The target was a DUF503 domain-containing protein from a Bacillota bacterium.

Target sequence: MVIGVLEIQLYLHGVRSLKGKRSLLQPLLHKLRRKFNVSVLETGARDLWQRSEVAVVCAAATPALAHRELEAVLAFTQREPGLEISDYTLEII

Starting nanobody, numbered sequentially along the chain: QVQLVESGGGLVQVGGSLRLSCVVSGSIPHFGIVGWYRQAPGKRREMVADITSYGNTDYAGSVKGRFTISRDNAKKTSYLQMNNVKPEDTGVYYCRLLSGGSYWGQGTQVTVSS

Predicted complex (target, then binder):
């Protein structure tokens, strides 16, 4: 068993309030939890309007399975309108 | 440093076909997710297709059934096969790589004429 950890830095285009940020970010987090077998939370930049740091964690039988799941999460996130992935890290432990 | 070079753009007639290529060079930890995006004049850049390092693909609804994304891992290259092109497919096509970071190509122009 391995643990995969994906950390995503997001830029949120055109957001002008924390309420606006939540309206864009919370649907993404909800979709990720429903579509993938992962734990998801915002881990940083919570007080910034146009930035978010999000962690995604999975347990998998092998490193390849963990990488495949987390790469699918990354691809799904990149497809969300209004969000831009500015950076990420992916680690298997 | 990482460099993405798109090629294969040009003029194509409505209903015709065109194949775009994106070649990745430079030092990357792995040949990760490749996405193809396009931008028409006056519009936002939109995702057209992407492909994971495991070969899983997804497509925008407007191109599904007409475009096919593929990859050649040995050559660090992605292809976008565009079939049955329509006037709304006109724009600049960009490839994007997610591989320990986010990288973009310079774009290649596709123009669909009647």

All structures and changes in binding were computed from modelled interfaces rather than measured.

The first variant combined Y54F in the nanobody's CDR2 with L98F in CDR3. Y54 had rested against target H67 and R68, hydrogen bonding to H67 and the A64 backbone, while L98 had lain against target L74, Q78 and Y88. With both substitutions in place, predicted binding fell relative to the parent sequence, the best design so far. The complex could not be modelled reliably, and the lost hydroxyl and the added bulk could not be separated as causes.

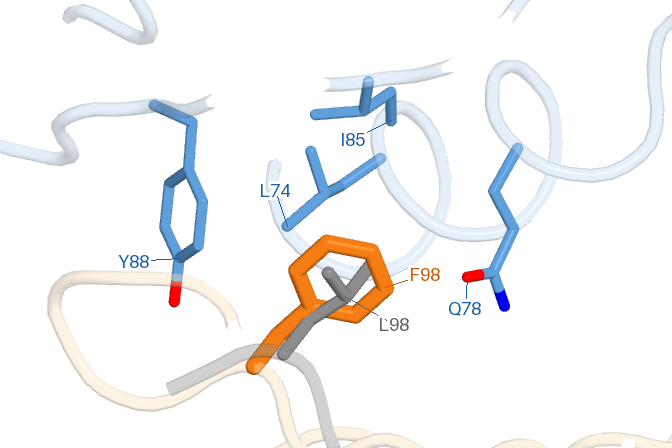
L98F beside target L74, Q78, I85 and Y88, with the old side chain in gray, the new one in orange and target residues in blue. Each close-up shows one of several predicted models, with close polar atoms joined by dashes; the text counts only contacts that most of the models share.

Y54A alone removed the ring that had met target H67 and R68. Introducing it was predicted to lower binding. The alanine only grazed target E71, and a new contact between binder T52 and E71 did not compensate. Position 54 apparently needed enough length to reach H67 and R68.

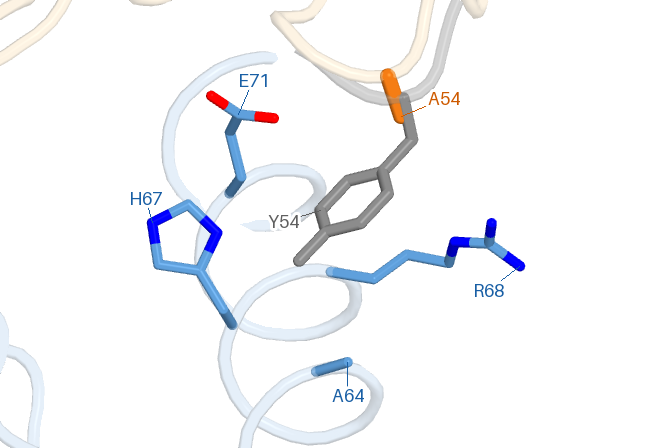
Y54A with target A64, H67, R68 and E71.

D50N, T52P and S53R were made together in CDR2. D50 had formed a salt bridge with target R79, T52 had brushed E71 and A75, and S53 had hydrogen bonded to E71 through both backbone and side chain. The computed verdict was a large loss. No dependable structure emerged. Neutralising D50, constraining the loop with proline and replacing the small serine were all plausible causes.

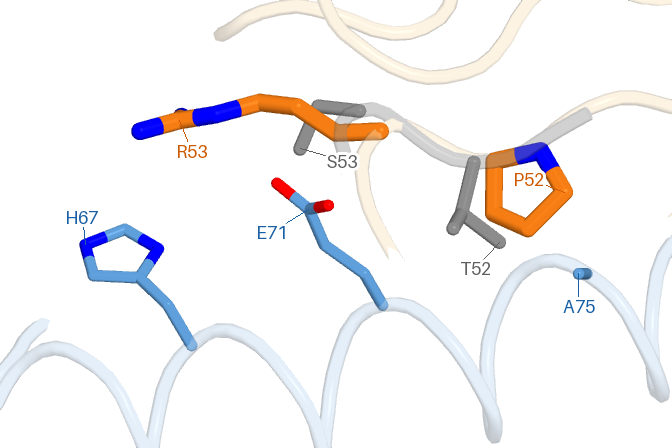
S53R and T52P near target H67, E71 and A75.

The next variant carried S53A, Y54R and G100Y, altering the serine bonded to target E71, the tyrosine against H67 and R68, and a CDR3 glycine whose backbone bonded to Y88. It greatly underperformed the parent sequence in predicted binding. Its placement was uncertain, although the missing serine hydroxyl, a positive charge near R68 or a ring in place of glycine could each have contributed.

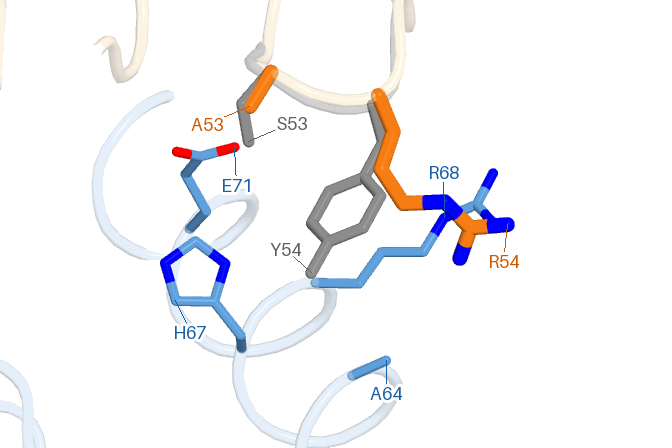
Y54R and S53A, laid onto the earlier design's pose, with target A64, H67, R68 and E71.

D50M exchanged the salt-bridge partner of target R79 for an uncharged side chain. Its predicted effect on binding was negative. The model gave no trustworthy arrangement, but methionine cannot pair electrostatically with arginine, suggesting that the carboxylate mattered.

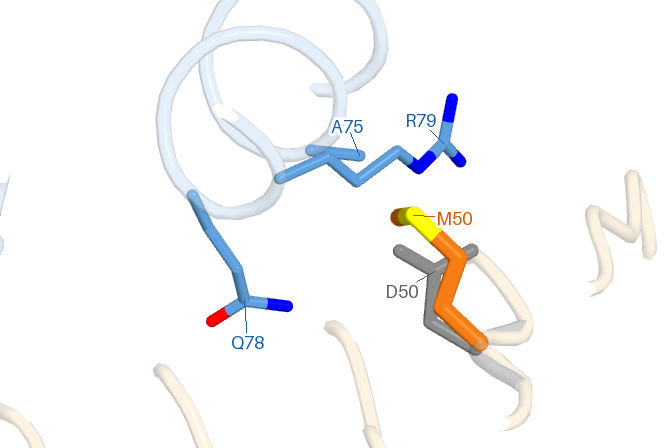
D50M, laid onto the earlier design's pose, with target A75, Q78 and R79.

I33F in CDR1 was combined with L98F and S102G in CDR3. I33 had sat against target E71, L74 and A75, L98 against L74, Q78 and Y88, and S102 had only skimmed I85. Next to the parent sequence, this variant was predicted to bind far worse. Its geometry remained unresolved. Two new rings may have crowded the helix surface around L74, though no substitution was isolated.

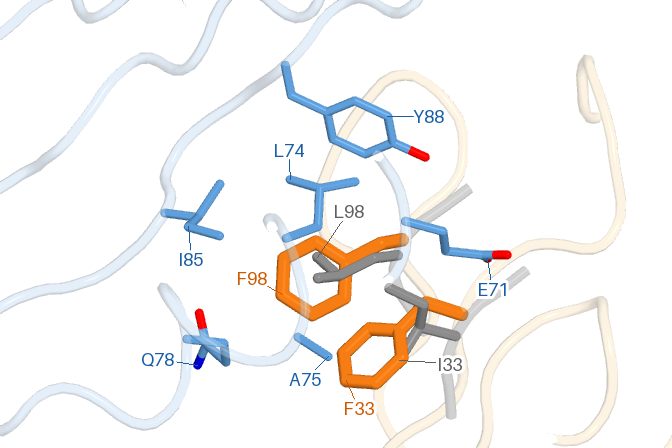
L98F and I33F with target E71, L74, A75, Q78, I85 and Y88.

D50W put tryptophan in place of the aspartate paired with target R79. With it in place, predicted binding fell sharply. No reliable complex was obtained. Like methionine, tryptophan lacked the negative charge, and its rigid bulk might explain the greater penalty.

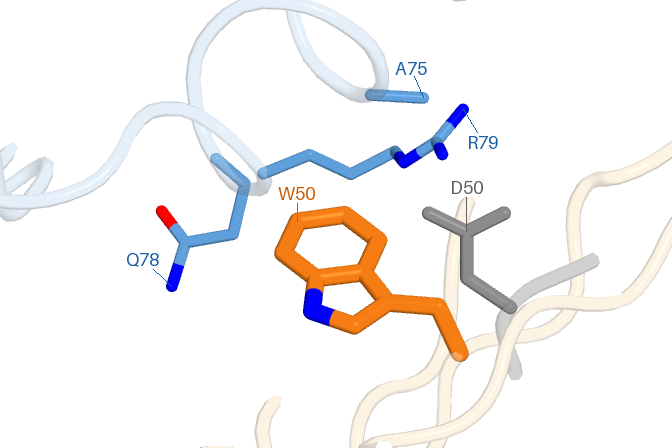
D50W beside target A75, Q78 and R79.

I33S replaced the isoleucine lying on target E71, L74 and A75 with a small polar residue. Introducing it was expected to weaken binding. The binder could not be positioned with confidence, but serine probably offered too little nonpolar surface to cover this part of the helix.

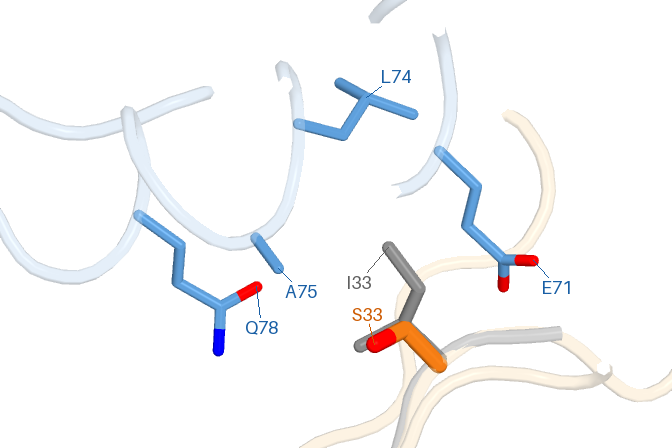
I33S with target E71, L74, A75 and Q78.

Y54P, G101D and S102T were then combined. Y54 had engaged target A64, H67 and R68, whereas G101 had barely reached D87 and Y88, and S102 had lightly met I85. The prediction was a large loss. Without a credible structure the cause stayed open, although proline removed the tyrosine's hydrogen-bonding group and aspartate brought a like charge toward D87.

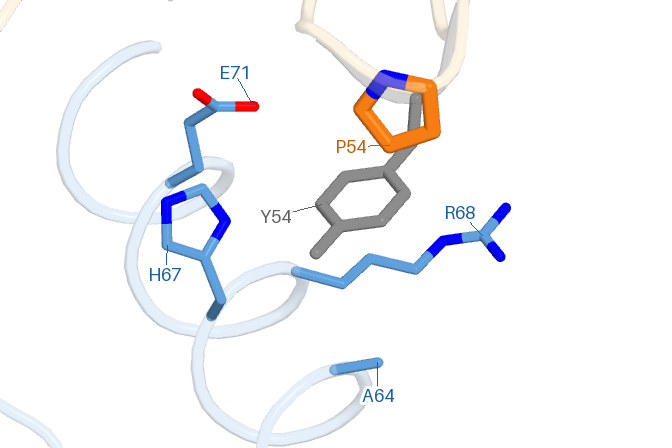
Y54P, laid onto the earlier design's pose, with target A64, H67, R68 and E71.

G101K added a long, positive side chain where glycine had made only marginal contact with target D87 and Y88. This variant outperformed the parent sequence in predicted binding and took its place. The lysine lay against D87, binder L98 gained contact with I85, and binder G100 formed a hydrogen bond with the Y88 backbone. Attraction to the acidic D87 may have helped seat CDR3 along the target's strand, although no salt bridge was yet modelled.

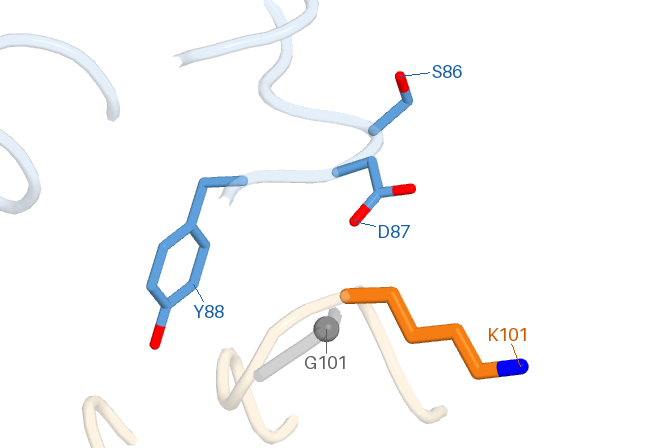
G101K with target S86, D87 and Y88.

N56E altered a CDR2 asparagine that had scarcely reached target R79. Its computed effect on binding was positive, and it joined G101K in the parent sequence. The glutamate lay against a different arginine, R68, and formed a salt bridge with it. This new charge pair probably outweighed the loss of the backbone hydrogen bond from binder L98 to target Y88.

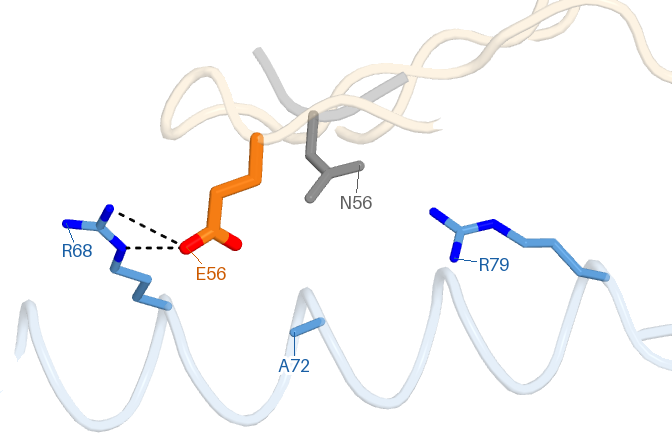
N56E with target R68, A72 and R79.

G100V placed a branched side chain on the glycine whose backbone bonded to target Y88. Next to the parent sequence, the variant was predicted to bind worse. The Y88 bonds survived and binder Y54 gained contact with E71, but E56 lost its close contact with target R68, as did R96 with Q78. Accommodating valine may have shifted the binder slightly.

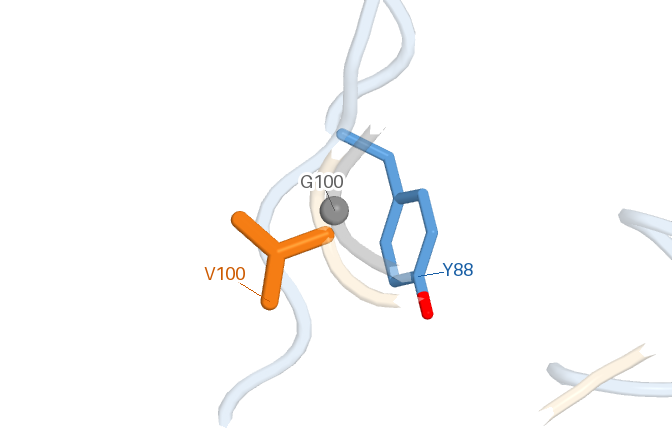
G100V beside target Y88.

T52A shortened a CDR2 threonine that had only brushed target E71 and A75. With alanine in place, modelled binding fell. The new residue still grazed E71, while binder E56 no longer rested against R68. The direct contacts explained little, and threonine may instead have supported the loop's shape.

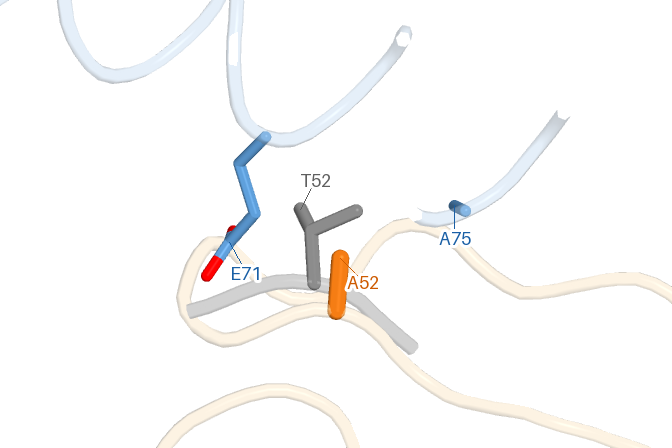
T52A with target E71 and A75.

K101R exchanged one positive residue for another, at a position that by then only lightly touched target S86, D87 and Y88. Introducing it was predicted to leave binding about the same, and lysine was retained. Arginine made the same faint contacts, consistent with charge mattering more here than shape.

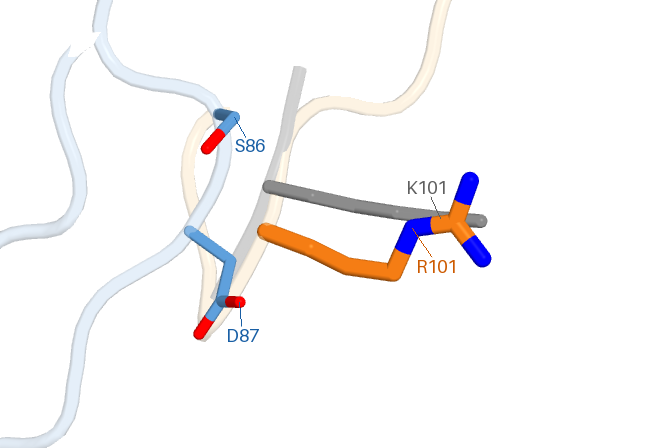
K101R with target S86 and D87.

I33V and S102G trimmed the isoleucine on target E71, L74 and A75 and the serine that skimmed I85. The computed verdict was a gain, and both entered the parent sequence. Valine kept E71 and A75 but lost L74, while G102 formed a main-chain hydrogen bond with the backbone of target S86. Binder D50 also settled against R79, R96 gained a salt bridge with E84, and L98 recovered its bond to Y88. Glycine may have let CDR3 follow the strand more closely while valine preserved nonpolar cover, but their contributions were not separable. S102G had also appeared in the much poorer variant with two phenylalanines, so it did not ensure a gain.

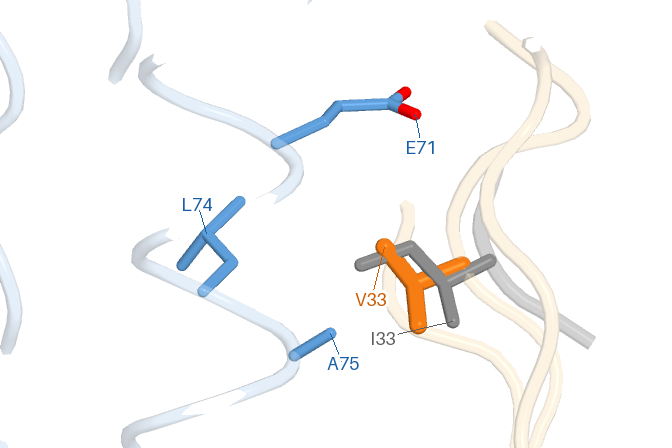
I33V with target E71, L74 and A75.

G100D introduced a negative charge at the glycine bonded to target Y88. The variant fell far short of the parent sequence in predicted binding. Aspartate hardly contacted Y88 and the position's backbone bonds disappeared, as did the contacts of binder L98 with I85 and G102 with S86. Binder Y54 regained its bond to A64, evidently to little benefit. Together with the valine result, this suggested that the loop needed glycine's small size or flexibility, with repulsion from target D87 perhaps adding to the penalty.

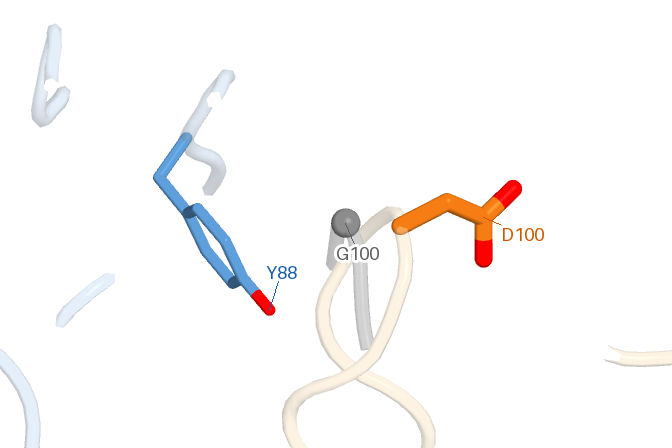
G100D beside target Y88.

Y54H, D58E and R96N were introduced together. Y54 had contacted target H67, R68 and E71, and D58 in CDR2 had formed a salt bridge with R79. R96 in CDR3 had lain against Q78, paired with E84 and bonded to the I85 backbone. The combined effect on predicted binding was positive, and all three were kept. Histidine preserved the H67 hydrogen bond and the R68 contact, and E58 touched R79 without a salt bridge. N96 lay against Q78 and hydrogen bonded to it, giving up E84 and I85, while binder K101 gained a salt bridge with D87. These new polar contacts may have offset those lost, but no single substitution could be credited.

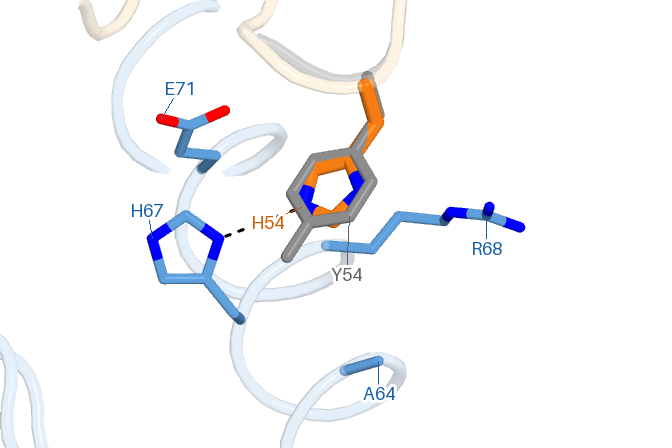
Y54H with target A64, H67, R68 and E71.

This variant was the best overall, carrying I33V, Y54H, N56E, D58E, R96N, G101K and S102G. It was predicted to bind far better than the starting nanobody, with a confidently modelled interface.

Final sequence: QVQLVESGGGLVQVGGSLRLSCVVSGSIPHFGVVGWYRQAPGKRREMVADITSHGETEYAGSVKGRFTISRDNAKKTSYLQMNNVKPEDTGVYYCNLLSGKGYWGQGTQVTVSS

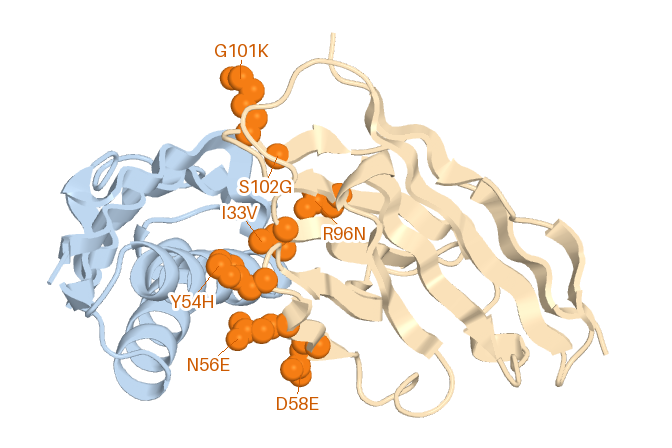
The final complex, with the target in pale blue, the binder in pale orange and side chains that differ from the start as orange spheres.

The predictions favored a binder that engaged both the target's helix and its neighbouring strand. Along the helix, they favored acidic residues at binder positions 50 and 56 for target R79 and R68, a modest aliphatic residue at 33 over E71 and A75, and a hydrogen-bonding ring at 54 for H67. Threonine was preferred to alanine at 52. The best design also kept S53 bonded to E71, placed N96 and framework Y37 at Q78, and rested E58 and framework M47 against R79, although these were not tested individually.

Along the strand, the favored design had leucine at 98 spanning target L74, Q78, I85 and Y88, glycines at 100 and 102 bonding to the Y88 and S86 backbones, and lysine or arginine at 101 near D87, with framework W104 bonded to E84. The predictions disfavored uncharged replacements at 50, serine at 33, alanine at 54 and added side chains at 100, especially aspartate. Phenylalanine at 33 or 98 and proline in CDR2 appeared only in poorer combinations, making them tentative choices to avoid.